# Fitting a minibinder to a LysR family regulator

The surface covered in this study is a largely helical patch, edged by strands and loops, on a LysR family transcriptional regulator from Pseudomonadota. The binder is a helical miniprotein of 71 residues.

Target sequence: MLKLSLDALQILDAIDRRGSFAAAGKALHKVPSTISYTVAKLEEDLGVQLFDRVGPRAEMTPAGRALLDEGRHLLRAARELELRVRRVASGWEAELTLAVDSMFPTWLLGADIRAFRDVAAQTRLRLIGEALSGTWEALLDRRADLLVGAAGEGPSGGGYVVEPLGSVEFVFAIAPGHPLAAMPGVLRREQLVEHCAIAVSDSARRLLPRTVGLLMGQETLSVPDMASKLRLQREGIGFGFLPAPCARAAVERGELVIREVEEHKPEETFWLAWRTGEEGAALRWWRERLRMPGTLEAWWSAMR

Starting binder: SEIEREFREELREVAEEHDVDPRFLRRVGDIYLDILLEDPEFREENEDWIREFQREFLEELREEIRRRRRR

Computed backbone of the complex, before any changes:
Amino acid sequence: MLKLSLDALQILDAIDRRGSFAAAGKALHKVPSTISYTVAKLEEDLGVQLFDRVGPRAEMTPAGRALLDEGRHLLRAARELELRVRRVASGWEAELTLAVDSMFPTWLLGADIRAFRDVAAQTRLRLIGEALSGTWEALLDRRADLLVGAAGEGPSGGGYVVEPLGSVEFVFAIAPGHPLAAMPGVLRREQLVEHCAIAVSDSARRLLPRTVGLLMGQETLSVPDMASKLRLQREGIGFGFLPAPCARAAVERGELVIREVEEHKPEETFWLAWRTGEEGAALRWWRERLRMPGTLEAWWSAMR
Amino acid sequence: SEIEREFREELREVAEEHDVDPRFLRRVGDIYLDILLEDPEFREENEDWIREFQREFLEELREEIRRRRRR
């Protein structure tokens, strides 16, 4: 017969995270008798002590630490089961996490979020920001449910579905006062490597990070998102490839010039992506909303 | 202390009343005392308040024991 309960694991987890029995009780809304009895009962059932009083406060024993560290995996699995059951019963997810690639500021979704809340008041919406390979990684690690604007090809191995959001061409842009702006002819690798490039950092933790738009051996200033890259290029800090619509807008304002370069950056396709078989009503709503014609074009226009 | 000794005596009575291993209830009580000592208000309260809080704990404990046996 199983001696361990999820309730007992939650109590242990709260004691560890909160630093005391009393704090755990307050966090879980449980009275002292429930805390005391539950811990003592688990210790009796397992035949070990999980806490010792070594000083002014009780401390977790090595057995208690081992139980909690592995038990956290069980708590996560139980929460995932509850979410799946609720989705089966209602059709709507309890929570939906969007990972928005750093190409796109999250404020672009403001009107969509407002529309979503009109029809899905019971779904908790979360947005997180990721970049390049890190965006795909968030999906595979289950930190996100839907990727918005994931770039390039996803990792091999399957387990997810993609739909195209659209494509954009890139152009090489620098500030008018930059030394390379006045140089004649096509800019060559040899000229570019002598100056600083600005690149968006890949947020990947396990997958191989991408180095988009960089030359080997080049001095690079890493930034977290495309908005930062665009701003710093306009200020003359460095150069690099930008989405053509954004660069053209800055050229019209006199803030950038577009230059021809020997080594071009290819067109990039951006995707919506989600795990196979994990579509609830909220995910479907977002897919259908974001796939409406003209969405990507409107985003480029708003990023100006 | 006298309050602690009285509390442990009452725990023995609860164990006898419900036919529960007194060593088990001793451990429940030890964890409870850790909770009590962690609250600065409890340490600074007068004896009457402490006795009332312990009385409430013992009643909660009796109820918890009964609930667990019905499962």

All structures and binding effects described here are inferred by computation, not observed. Each trial mutates the best binder so far, called the reference, and is compared with it.

## 1. I35M and E45M

Binder I35 lies in the second helix and E45 in a loop. The starting design has no reliable pose, so neither has contacts to describe. For this pair, the model expects binding to rise sharply, and the variant becomes the reference.

M35 packs against target F21 and P32, while M45 makes no lasting contact. A flexible, nonpolar methionine plausibly suits those two rings, although the effects of the mutations cannot be separated.

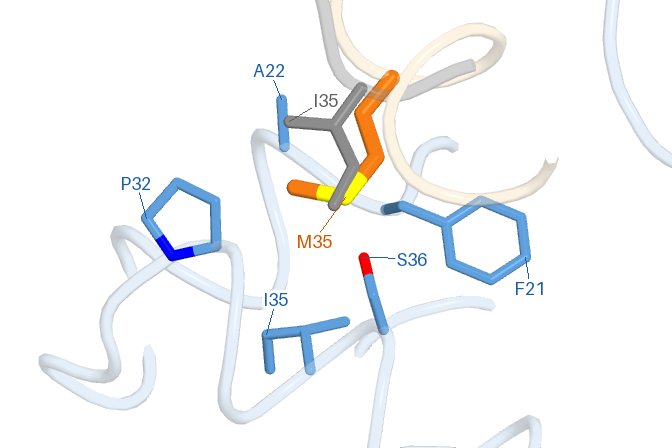
I35M near target F21, P32 and I35, with the old side chain gray, the new one orange and target residues blue. Dashes in these pictures mark polar contacts in a single prediction; the text goes by what most predictions agree on, which may be fewer bonds.

## 2. F24M and E38T

In the binder's second helix, F24 rests on target Y37, A40, K41 and E44, and E38 grazes target R57 and A58. Our model estimates that the mutations diminish binding, so both are dropped.

M24 keeps the same partners, and binder T38 meets target P56. Elsewhere, contacts shift and binder D34 loses its salt bridge to target R53. Either mutation could be responsible.

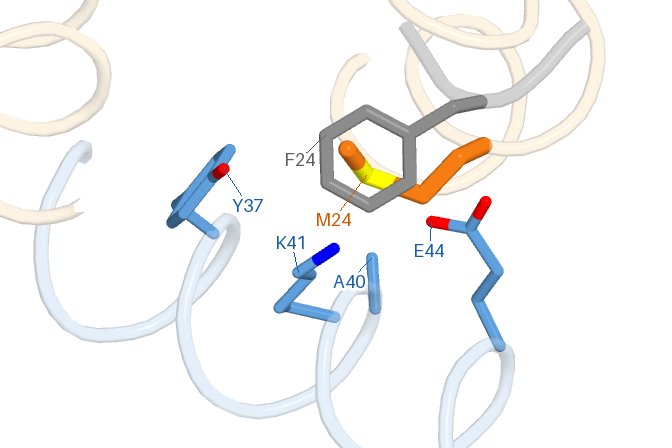
F24M beside target Y37, A40, K41 and E44.

## 3. F24L

Binder F24 now changes alone, on its site over target Y37, A40, K41 and E44. Judged against the reference, F24L confers about the same predicted binding and is not adopted.

Leucine reaches the same residues, which suggests that this site needs nonpolar bulk but not an aromatic ring.

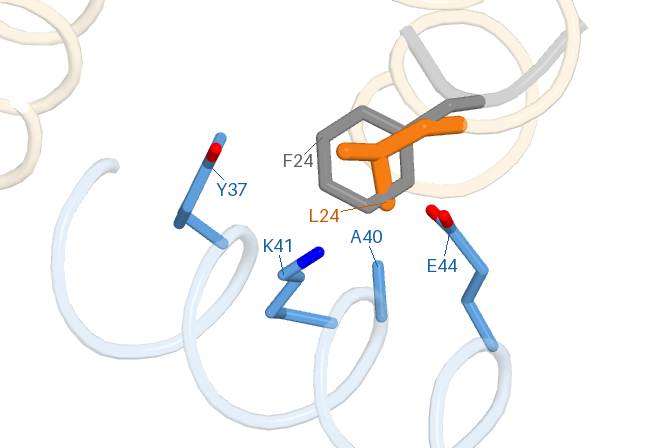
F24L with target Y37, A40, K41 and E44.

## 4. R68L

R68, in the binder's fourth helix, lies against target Y37 and hydrogen-bonds to target T38. Introducing R68L decreases predicted affinity, and arginine stays.

Leucine still touches Y37 but has no polar tip to bond with T38. That loss probably explains the decline, which comes despite new contacts elsewhere.

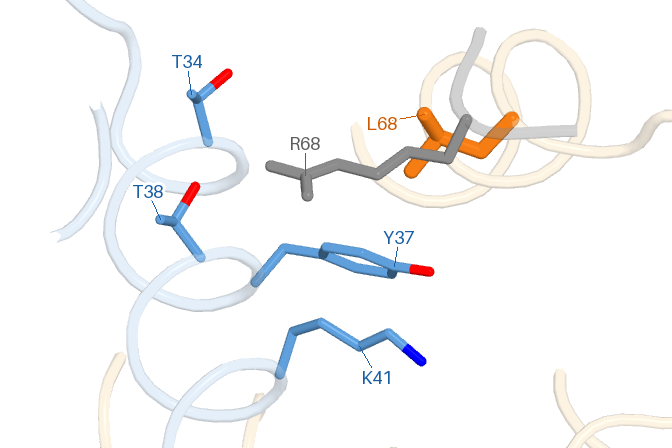
R68L near target T34, Y37, T38 and K41.

## 5. F24M and L61I

The mutation at F24, over target Y37 and its neighbors, is paired with one at binder L61, which brushes target S33 and Y37 from the fourth helix. With these changes, modelled affinity falls and the reference stands.

The variant has no dependable pose from which to read a cause. Both trials containing F24M fare worse, but neither tests it alone.

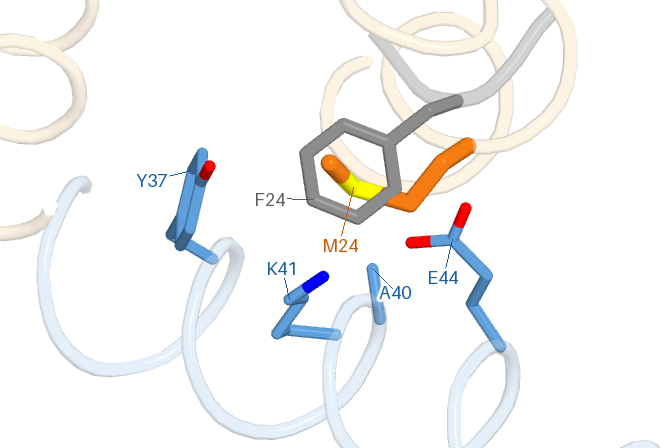
F24M and target Y37, A40, K41 and E44.

## 6. F24S and E60S

Serine replaces binder F24, which covers target Y37, A40, K41 and E44, and binder E60, which meets target V31 from the fourth helix. The prediction is much weaker binding, and the pair is discarded.

No convincing pose emerges. Small, polar serine would likely leave the site under F24 uncovered, though shortening E60 may also contribute.

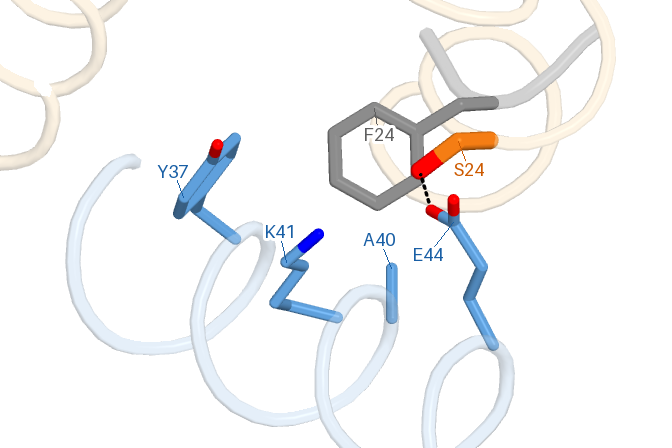
F24S facing target Y37, A40, K41 and E44.

## 7. M35K

Binder M35 sits against target F21 and P32. For M35K, the model expects binding to fall steeply, so methionine is retained.

The pose again becomes uncertain. Lysine is long and flexible like methionine, but it presumably pays heavily for bringing a charge to these nonpolar rings.

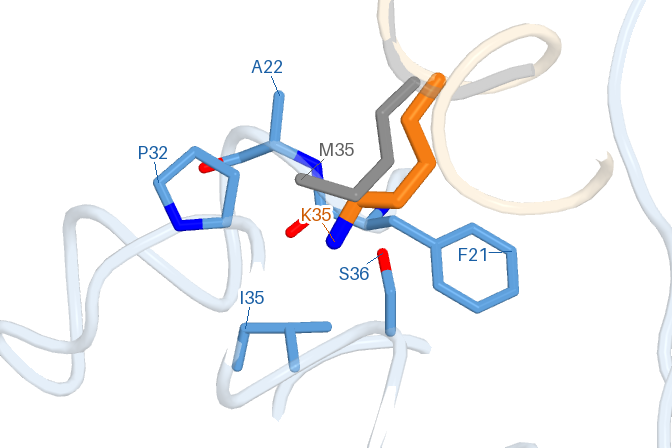
M35K, overlaid on the earlier design's pose, near target F21, P32 and I35.

## 8. V28I

V28, in the binder's second helix, nestles against target S36, Y37 and A40. Our model estimates that V28I diminishes binding, and the reference is unchanged.

Isoleucine keeps S36 and Y37 but loses A40. That a larger side chain reaches less of the target suggests a tight space, where an extra carbon disturbs the fit.

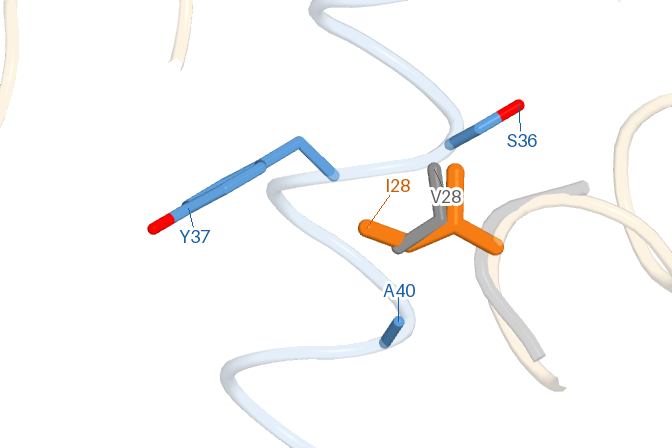
V28I against target S36, Y37 and A40.

## 9. V28L and R67Q

Binder V28, on target S36, Y37 and A40, changes together with R67, a fourth-helix residue that skims target T34. Judged against the reference, the pair confers greatly diminished predicted binding and is set aside.

No pose can be trusted. Crowding at position 28 would agree with the isoleucine result, but a part for R67Q cannot be excluded.

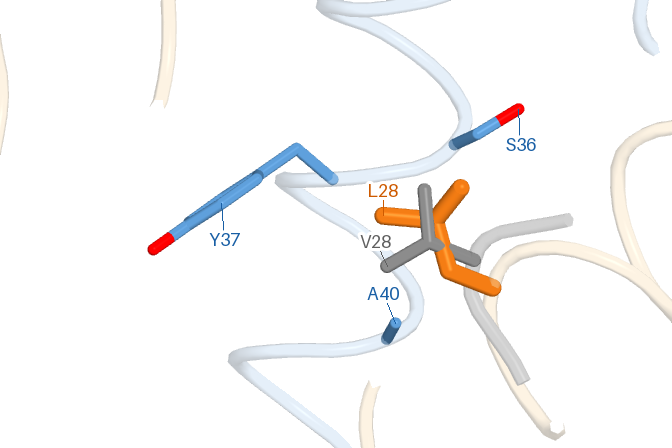
V28L with target S36, Y37 and A40.

## 10. D34I

D34, in the binder's second helix, packs against target R53 and forms a salt bridge with it. Introducing D34I increases predicted affinity, making this variant the reference.

Isoleucine gives up the bridge but spreads across target R53, R57 and A58. Binder M35 also reaches target I35, and binder Y32 gains a backbone hydrogen bond with target S36. Arginine has a nonpolar stem, and covering such surface may be worth more than an ion pair that competes with water.

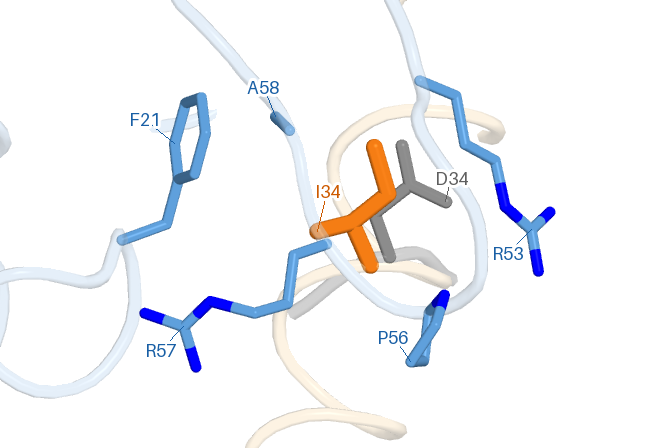
D34I near target R53, R57 and A58.

## 11. M35F and E60Y

Binder M35 touches target F21, P32 and I35, while binder E60 touches target V31 and hydrogen-bonds to S33. When both become aromatic, computed affinity falls sharply, and neither mutation is kept.

F35 retains target F21 but trades P32 and I35 for I15 and F51. Y60 stays on V31 without the bond to S33. The rigid rings may shift the binder's seating, though their separate effects are unknown.

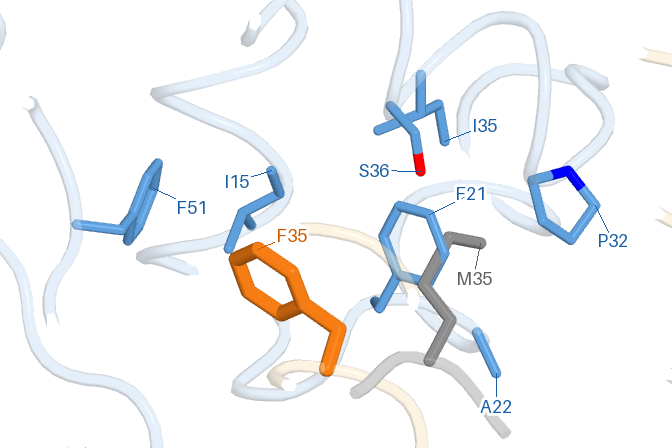
M35F among target I15, F21, P32, I35 and F51.

## 12. H18L and E60D

H18, in the binder's first helix, has no persistent target contact, whereas E60 engages target V31 and S33. Here the prediction is improved binding, and both mutations enter the reference.

L18 remains off the interface, D60 only grazes V31 and S33, and binder I65 gains contact with target Y37. These contacts do not clearly explain the gain. Leucine might stabilize the binder's helix, but it is not tested alone.

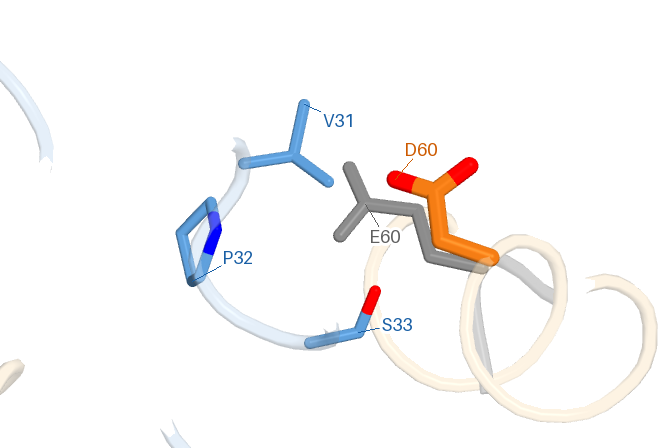
E60D beside target V31, P32 and S33.

## 13. F24Y and E64T

Binder F24 and E64 both lie on target Y37, and E64 also hydrogen-bonds to target T34 from the fourth helix. For these mutations, the model expects binding to fall markedly, so the reference stays.

There is no reliable pose. An added hydroxyl may fit poorly at position 24, or threonine may be too short to reach T34.

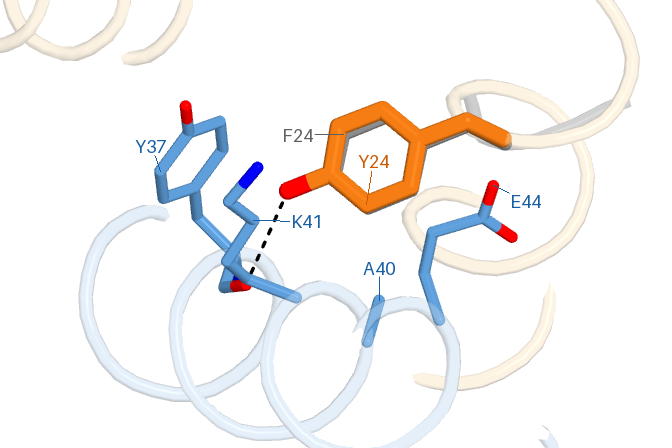
F24Y near target Y37, A40, K41 and E44.

## 14. R27N and I34L

In the binder's second helix, R27 forms a salt bridge with target E43 and a hydrogen bond to the backbone of target F51. Binder I34 covers target R53, R57 and A58. Our model estimates that the pair diminishes binding, and it is not carried forward.

N27 hydrogen-bonds to E43 and R53 but loses the charge pairing and the backbone bond. L34 no longer reaches R57. Either loss could account for the decline.

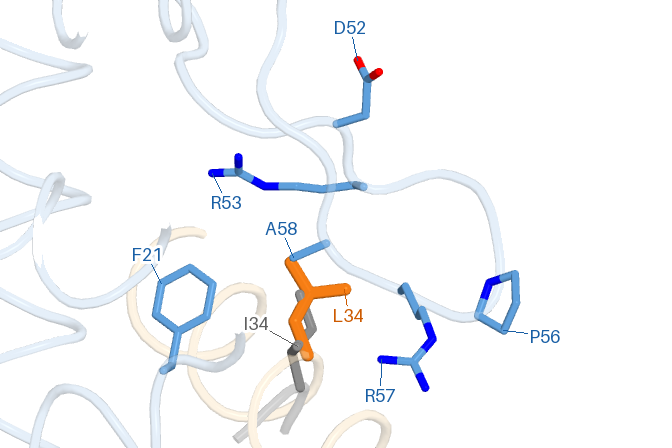
I34L with target R53, R57 and A58.

## 15. L25M

L25, in the binder's second helix, has no consistent contact with the target. Judged against the reference, L25M confers essentially no change in predicted binding, so leucine remains.

Methionine also stays clear of the target. Binder L61 gains contact with target Y37 as binder V28 loses it, and these shifts may offset each other.

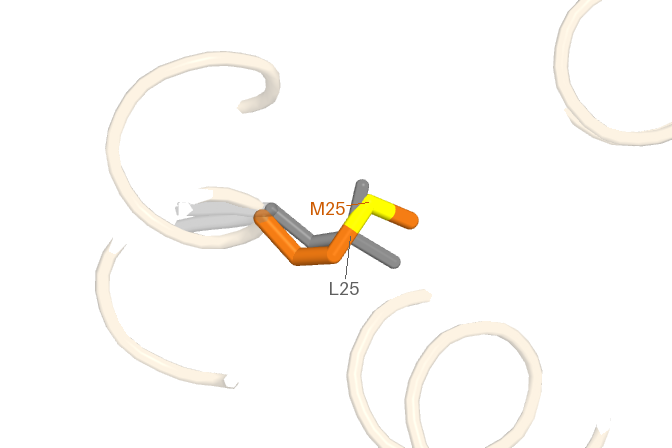
L25M, with no target residue close enough to be drawn.

## 16. F24L

Binder F24 still covers target Y37, A40, K41 and E44, but the reference has acquired D34I, H18L and E60D since trial 3. Introducing F24L now increases predicted affinity, and it is adopted.

Leucine keeps the same partners. Binder L61 gains packing against target Y37, and binder E38 hydrogen-bonds to the backbone of target A22. The smaller side chain may let this version of the binder settle more favorably, so a mutation that is neutral in one background can be worth revisiting in another.

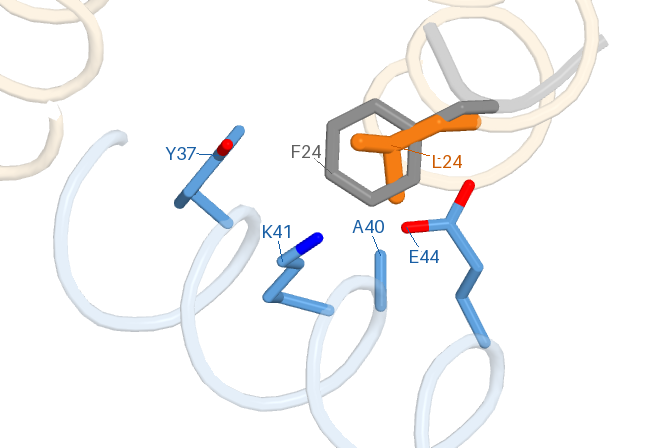
F24L against target Y37, A40, K41 and E44.

## What the target asks of a binder

The best design is that of trial 16, carrying H18L, F24L, D34I, I35M, E45M and E60D. It has a confidently modelled interface and is predicted to bind far better than the starting binder.

Final binder: SEIEREFREELREVAEELDVDPRLLRRVGDIYLIMLLEDPEFREMNEDWIREFQREFLEDLREEIRRRRRR

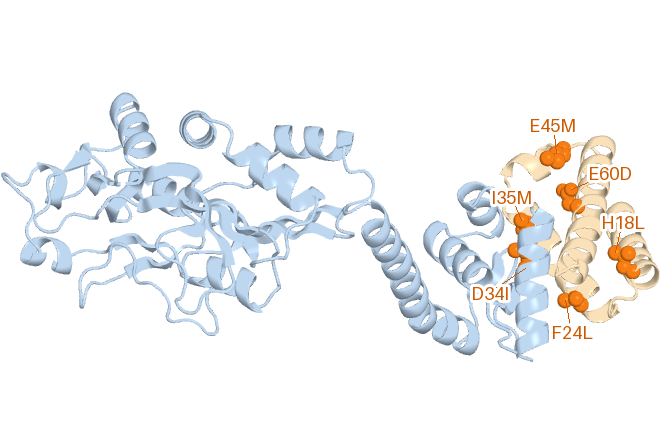
The final complex, with the target pale blue, the binder pale orange and side chains that differ from the start shown as orange spheres.

The predictions favor a nonpolar face on the binder's second helix. This places leucine at 24 over target Y37 and A40, compact valine at 28 against S36 and Y37, isoleucine at 34 across R53, R57 and A58, and methionine at 35 on F21 and P32. Binder I31, never varied, covers target F21, S36, V39 and A40. From the fourth helix, binder F57 meets target P32, S33 and S36, while L61 and I65 gather around Y37.

Polar side chains complete the modelled interface. Binder R68 bonds to target T38, R27 pairs with target E43, E64 bonds to target T34, and E38 reaches the target backbone at F21 and A22. Of these, only R68 is tested alone.

The predictions argue most directly against lysine at binder position 35, extra bulk at 28 and removing the polar tip at 68. Methionine, serine or tyrosine at 24 and phenylalanine at 35 are also disfavored, though only on the evidence of paired mutations.